# Antibody variants against a YdhG-like protein

The target is a YdhG-like domain-containing protein from Pseudonocardia.

Target sequence: MPATASVDEQLHALLSPEPPAVAELVHRLRAVVRDAHPDLGERVNSGWHGLAFHHPRGGYVVALFPRDGGVNVGFEHGGDLPDPHGRLLGRGRTRDVRVEVGAGPDEEEVVVDYLDLAVDAALDRADHKAAARRR

Starting Fv, with heavy (HC) and light (LC) chains each numbered sequentially: VH: QVQLVQSGAEVKKPGSSVKVSCKASGGIDYYYIIHWVRQAPGQGLEWMGGIFPVFGTTDYNQRFKGRVTITADESTSTAYMELSSLRSEDTAVYYCARRYFILSDDDAIEYWGQGTLVTVSS VL: DIVMTQTPLSLSVTPGQPASISCRSSQSLLLPGFPTDLHWYLQKPGQSPQLLIYFVSNRASGVPDRFSGSGSGTDFTLKISRVEAEDVGVYYCMQLLESPYTFGQGTKLEIK

Structure prediction before any mutation:
């Protein structure tokens, strides 16, 4: 898919090999992210097989990875985040929240809680970098 | 630190296949993509394809028209590149590279194997 | 396919003098709201390539600050403020925006 195609076109192509229920879940989670943080930019990355969200000042925040009949919601620097729901999976720096097909509003609220934490952390890192330069 | 060790040099006849391995010693607990890049004698670098092992998704340079197959075995930290229907112009050094990245675009950690010379001659 | 064109293809520099390498893409690499997937590699004689600069201007770990990258859209530049003997090799730019990912032809840096 050409890089000049719209995000919607690129996302359609990315999701075409996925089960319809998984594609629907990605679209729902996309809407959840956009509603909670409308200033995030979007990018489909075919190499990552995912939809990434980027804060104009804070950098990459979260990505949606369709995988194994569901969606992994990947958080940048997830290892540095509080884990209020015990839902952060992984080691090292990156963490995922696993969301299954059939997830309801409670799961969406969990995703928003971690998303809010991740955006705040990204902005704090950006502020820290700016303050540290040549002071 | 991570080191990538590739299999040894090979001499192959036209029409045959070659499978090059790339084993990582050590690990970083991040997402990564494995790329294969080749360099013909006296020439520049050419991207052949890559794999994202977590999802098993592959992407290939269409110049190779399905002659390249890239796989990964996470249990052994080894990636493989197989090139079939070899021709003399496939004579090159073949490199693997692991690009570790956080979802952030601010960091990139990248390691390259030592290269594997594949010579195709009758 | 995005074609990456480097100039010059060869460069001979007196130690301590600056060097500059241009890389031009056949299409804009700009993706609004995202960093530009333009990267620089150095291949020293007899060695594998190594990442030098990523996302236009970020130095990879261990790369001296005499290396800097800049540019946007279709035009990108790698600069070495003071060339040293260990800087000899072939420099490549690479785009990772659109598959197939492509390298420039390479710029060979030699010491006079």

All structures and binding effects described here are computed predictions, which only experiments could confirm.

## Round 1: HC Y31->V/D105->F

HC Y31 in CDR-H1 becomes a smaller valine, and HC D105 in CDR-H3 trades its charge for an aromatic ring. Their original contacts are unknown, because the starting design cannot be placed reliably on the target.

Predicted binding is reduced, and the starting design remains the baseline. The variant's position is also uncertain, so contacts cannot explain the loss or assign it to either substitution.

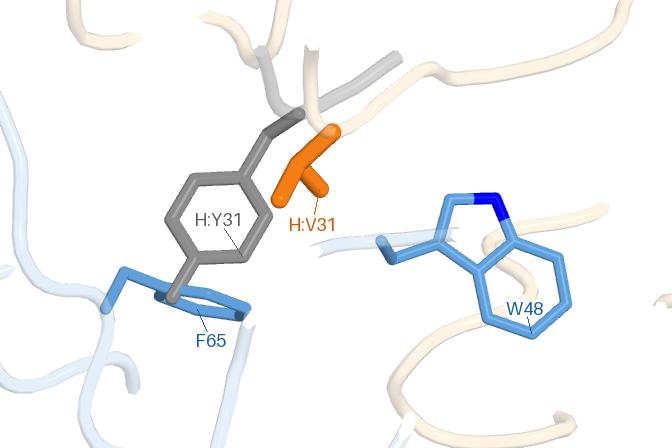
HC Y31->V near target W48 and F65, with the old binder laid onto the new pose, the old side chain in gray, the new in orange and target residues in blue. In every panel, a dashed line is a polar contact in that particular model; the discussion ignores those that don't recur across predictions.

## Round 2: LC F34->W

In CDR-L1, LC F34, whose contacts are likewise undefined, becomes the larger tryptophan.

The modelled interface improves, and this variant becomes the baseline. The antibody now has a well-defined pose, with LC W34 lying against target E42, R43, A52, F53 and H54. The broad indole probably covers this stretch of strands more fully than a phenyl ring can, helping to anchor the light chain.

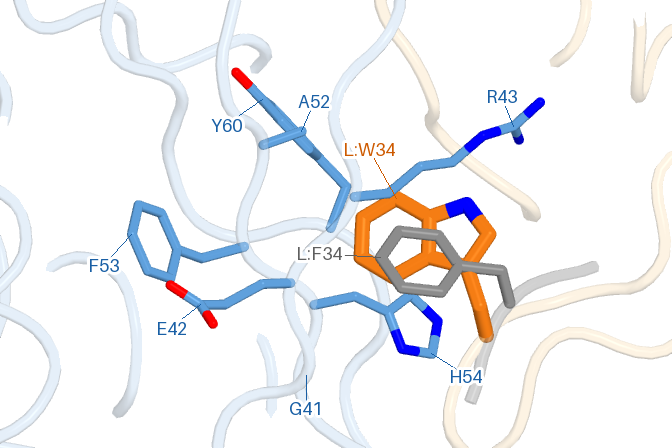
LC F34->W with target G41, E42, R43, A52, F53, H54 and Y60.

## Round 3: HC I102->R

HC I102 in CDR-H3 rests against target W48. The substitution puts a long, positively charged arginine in its place.

Predicted affinity falls sharply, and isoleucine stays. No reliable pose remains to inspect. A plausible reason is that the position faces largely nonpolar surface, where a guanidinium group would shed water without adequate compensation.

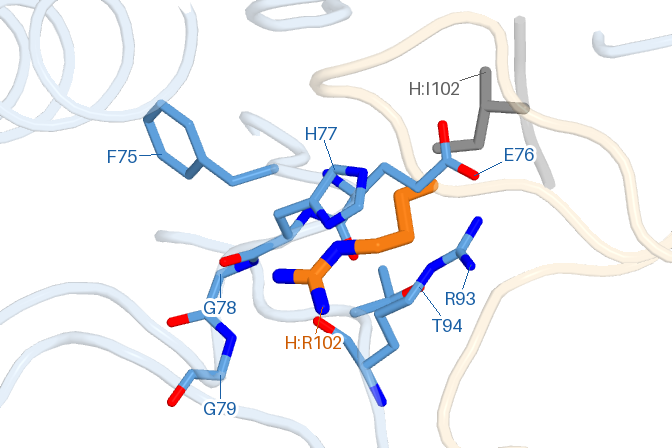
HC I102->R, with the variant laid onto the earlier design's pose, near target F75, E76, H77, R93 and T94.

## Round 4: HC I33->A/I102->L

HC I33 in CDR-H1 shrinks to alanine, while HC I102 becomes its isomer leucine. Both isoleucines touch target W48 in the baseline.

The pair is computed to be unfavorable and is not kept. HC A33 has no persistent target contact, HC L102 lies against target E76, and HC F55 loses its packing against target R67. Thinner hydrophobic cover around target W48 is a likely cause, although the share of each substitution is unknown.

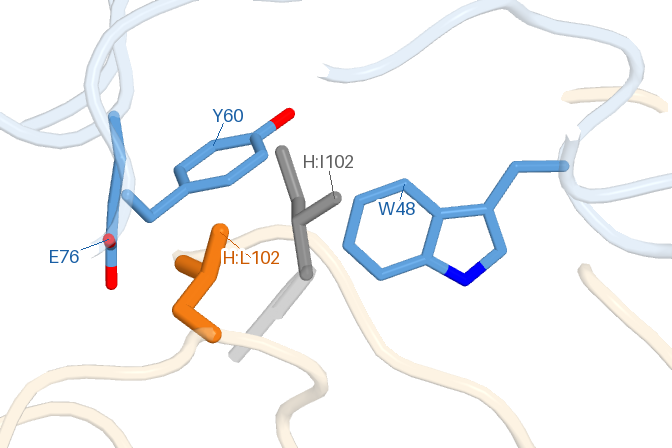
HC I102->L near target W48, Y60 and E76, with the old binder laid onto the new pose.

## Round 5: HC F52->E

HC F52 in CDR-H2, which contacts the rings of target W48 and F65, becomes glutamate.

The modelled interface deteriorates severely, so the baseline stands. The variant cannot be positioned with confidence. Glutamate presumably both removes aromatic packing and brings a strongly hydrated carboxylate to a hydrophobic patch.

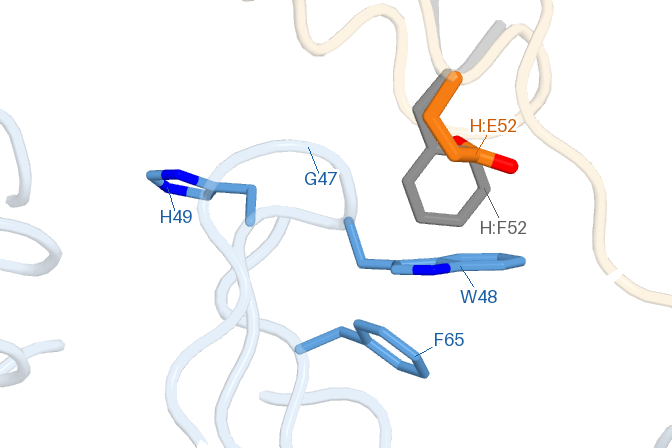
HC F52->E beside target G47, W48, H49 and F65.

## Round 6: HC R99->S

HC R99, at the base of CDR-H3, makes no lasting contact with the target. It is replaced by a small, neutral serine.

Predicted affinity rises greatly, and the substitution joins LC W34 in the baseline. Serine does not engage the target either, but contacts shift elsewhere. HC Y30 gains a main-chain hydrogen bond with the backbone of target R91 and packs against target D96, while HC Y31 reaches target G74. HC D29 leaves target G92, and HC D106 loses its packing and salt bridge with target K129.

The effect appears to be indirect. Removing a bulky cation may let the heavy-chain loops settle better against an arginine-rich surface.

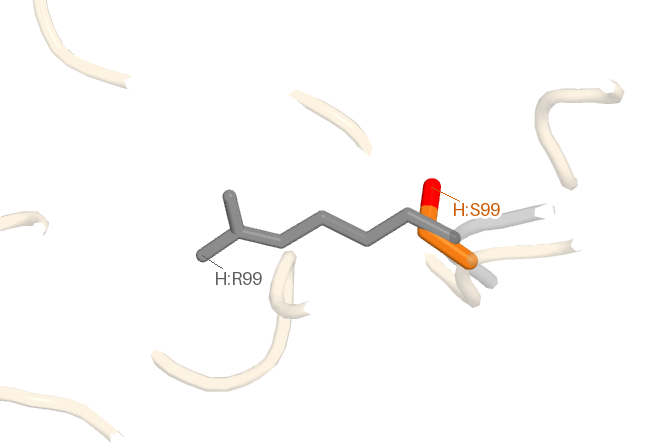
HC R99->S, with no target residue close enough to be drawn.

## Round 7: HC Y30->D/LC L31->E

HC Y30 lies along target G90, R91, T94 and D96, and its backbone bonds to that of target R91. LC L31 touches target R43. Both antibody residues become acidic.

Predicted affinity decreases, and neither substitution is carried forward. HC D30 contacts target G92 and R93 and hydrogen-bonds to the backbone of target R93 and T94. LC E31 keeps the packing against target R43 and adds a salt bridge. HC Y31 and Y100 gain hydrogen bonds, but HC I28 and D29 lose theirs to the same target loop, and the salt bridge from HC E74 to target R91 disappears.

The new polar contacts may not repay the desolvation of the acids and the loss of the tyrosine ring. The two effects cannot be separated here.

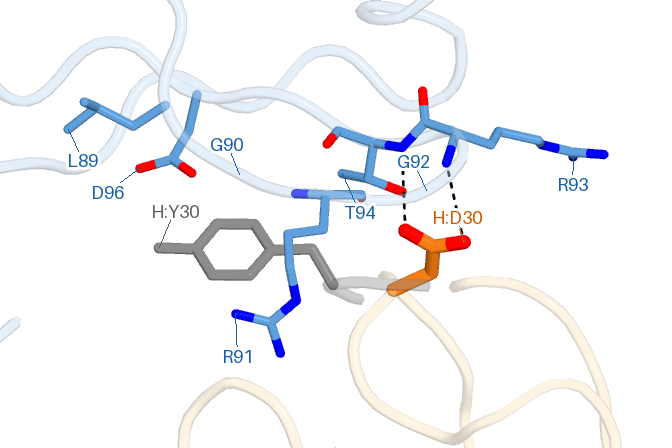
HC Y30->D beside target L89 through T94 and D96.

## Round 8: HC F55->E/D59->L

In CDR-H2, HC F55 sits against target F65, R67 and N72, and HC D59 against target G47 and W48. The first becomes glutamate and the second leucine.

This combination is computed to be strongly unfavorable and is discarded. With no dependable pose, any explanation is tentative. Loss of the ring beside target F65 may outweigh any attraction to target R67, but the leucine could also be responsible.

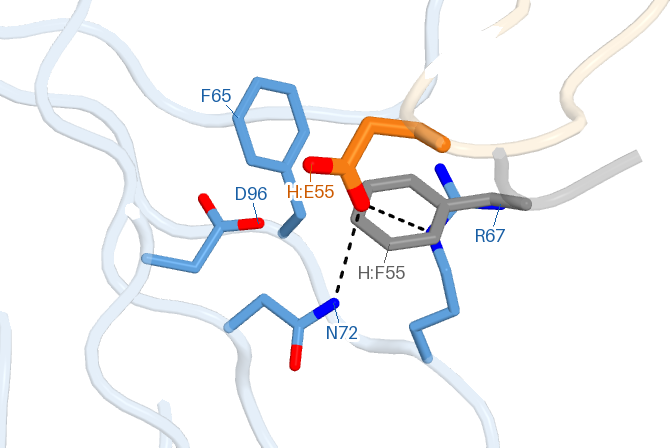
HC F55->E with target F65, R67, N72 and D96.

## Round 9: HC I102->M/I109->E

HC I102, now touching target W48 and F65, becomes methionine. Farther along CDR-H3, HC I109 has no stable target contact and becomes glutamate.

Predicted binding is improved, and both substitutions enter the baseline. HC M102 reaches target A52 and Y60, while HC E109 has no regular partner on the target. HC F101 gains contact with target N45. HC Y30 exchanges its backbone bond with target R91 and its packing against target D96 for hydrogen bonds to the backbone of target L89 and T94. HC E74 loses its salt bridge to target R91.

Flexible, unbranched methionine may fit this nonpolar surface better, and glutamate may complement the target's nearby positive charge. Neither is tested alone, so the gain belongs to the pair.

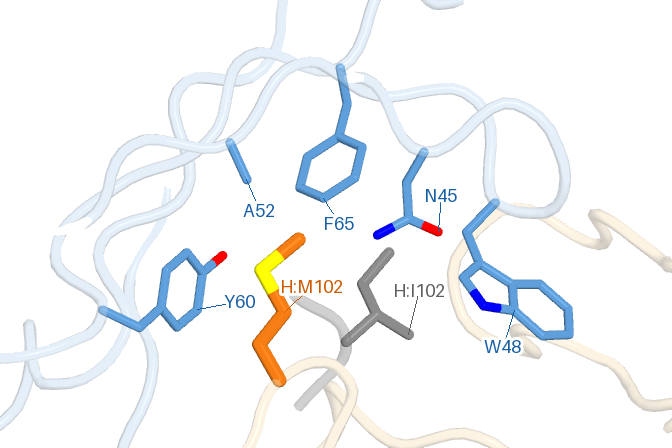
HC I102->M among target N45, W48, A52, Y60 and F65.

## Round 10: HC Y100->Q

HC Y100 in CDR-H3 leans on target R93. Glutamine replaces its ring with a flexible side chain ending in an amide.

Predicted binding is essentially unchanged, and the baseline keeps tyrosine. HC Q100 hydrogen-bonds to target E76, HC M102 touches target R43, and HC E109 forms a salt bridge with target R93. These contacts may roughly offset the lost ring packing.

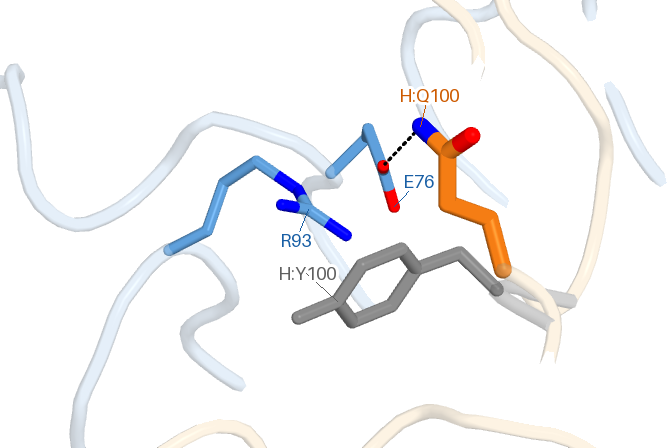
HC Y100->Q with target E76 and R93.

## Round 11: LC E98->M

LC E98 in CDR-L3 touches target A3 and hydrogen-bonds to its backbone. It becomes methionine.

Predicted affinity holds about level, so glutamate is retained. LC M98 has no sustained target contact, and LC L97 also loses its packing against target A3. Contacts with this N-terminal segment seem to contribute little, perhaps because chain ends tend to be mobile.

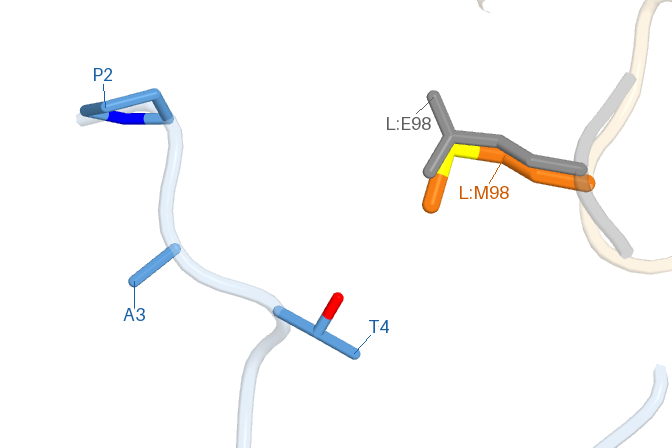
LC E98->M near target P2, A3 and T4.

## Round 12: HC I33->L/D106->G

HC I33, in contact with target W48, becomes leucine. HC D106 in CDR-H3, which only grazes target R125 and K129, becomes glycine.

The modelled interface deteriorates, leaving the baseline as it is. HC L33 touches target G47 and W48, and HC G106 has no consistent contact. HC D29 gains a salt bridge with target R93, HC T57 meets target H49, and HC M102 meets target W48. However, HC D59 separates from target G47 and W48, and HC F101 from target N45.

Altered branching may disturb the fit around target W48, or glycine may loosen CDR-H3. The pair does not distinguish these possibilities.

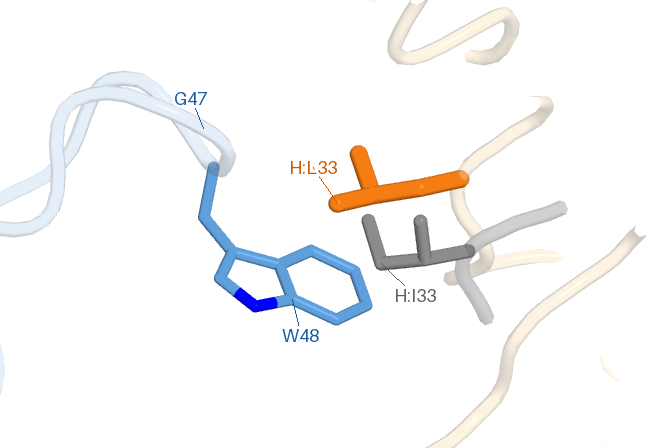
HC I33->L beside target G47 and W48.

## Round 13: HC G50->T

HC G50 in CDR-H2 makes only glancing contact with target W48. Threonine adds a branched side chain where there was none.

Predicted affinity falls, and glycine stays. HC T50 merely brushes target G47. HC T57, M102 and L103 gain packing against target H49, W48 and Y60, respectively, but HC Y30 loses its hold on target T94 and HC Y31 leaves target G74. The added bulk probably shifts the antibody at the expense of CDR-H1.

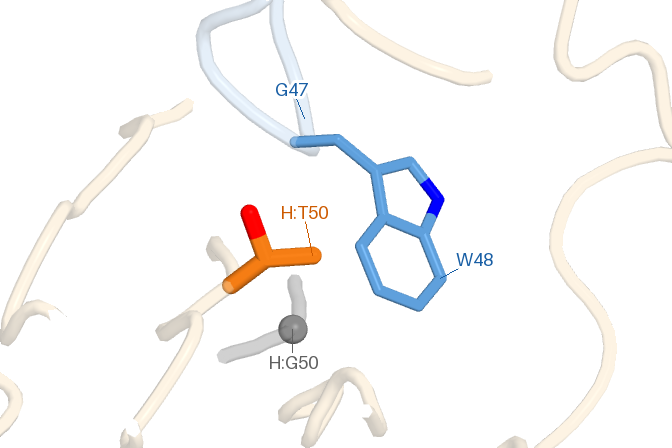
HC G50->T next to target G47 and W48.

## Round 14: HC D107->G

HC D107 in CDR-H3 hydrogen-bonds to target H77 and lies against target R93. Glycine removes its side chain.

Predicted binding is about the same, and the baseline keeps aspartate. HC G107 retains only faint contact with target R93. The lost hydrogen bond may be worth little because water can satisfy the same groups.

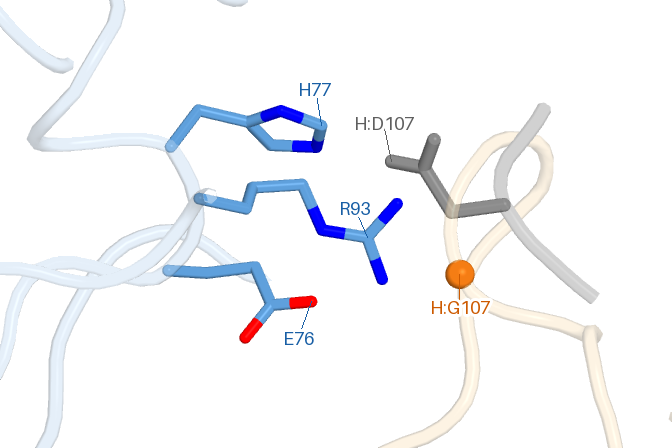
HC D107->G near target E76, H77 and R93.

## The final design

The best design overall is the baseline from round 9, which carries LC F34->W and HC R99->S/I102->M/I109->E. Its predicted binding is greatly improved over the start, and its interface is modelled with confidence.

Final sequences: VH: QVQLVQSGAEVKKPGSSVKVSCKASGGIDYYYIIHWVRQAPGQGLEWMGGIFPVFGTTDYNQRFKGRVTITADESTSTAYMELSSLRSEDTAVYYCARSYFMLSDDDAEEYWGQGTLVTVSS VL: DIVMTQTPLSLSVTPGQPASISCRSSQSLLLPGWPTDLHWYLQKPGQSPQLLIYFVSNRASGVPDRFSGSGSGTDFTLKISRVEAEDVGVYYCMQLLESPYTFGQGTKLEIK

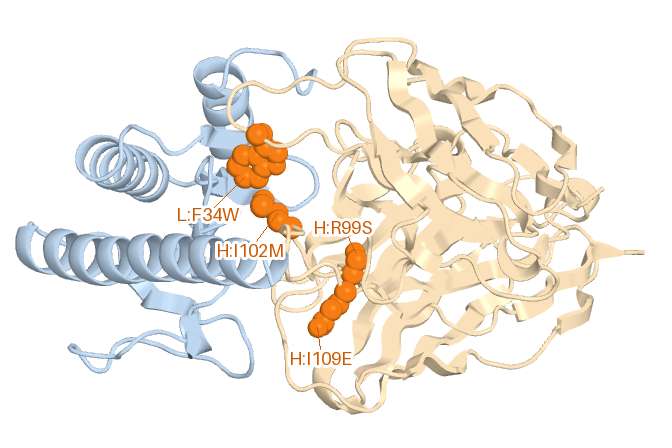
The whole final complex, with the target in pale blue, the binder in pale orange and the side chains that differ from the start as orange spheres.

## What this target wants from a binder

The predictions favor aromatic and hydrophobic cover for target W48 and F65, supplied by HC Y31, I33, F52, F55 and F101. The evidence is most direct for HC F52, the only one of these substituted alone. Beside this cluster, glycine is preferred to threonine at HC 50, and HC 102 appears to suit a nonpolar side chain, with methionine favored in combination with HC E109. Serine is strongly preferred to arginine at HC 99, although neither steadily touches the target.

Around this core, the models favor a broad ring at LC 34, where tryptophan covers target G41 to R43 and A52 to H54. Nearby, LC D37 forms a salt bridge with target R43, though its contribution is untested. HC I28 to Y31 follow the target loop from L89 to T94 through packing and hydrogen bonds, often to its backbone. HC 100, HC 107 and LC 98 tolerate the replacements tried.

The predictions argue against putting charge into the hydrophobic core, and against trimming or crowding the side chains around target W48. An added salt bridge does not by itself signal higher predicted affinity, especially when packing is lost elsewhere.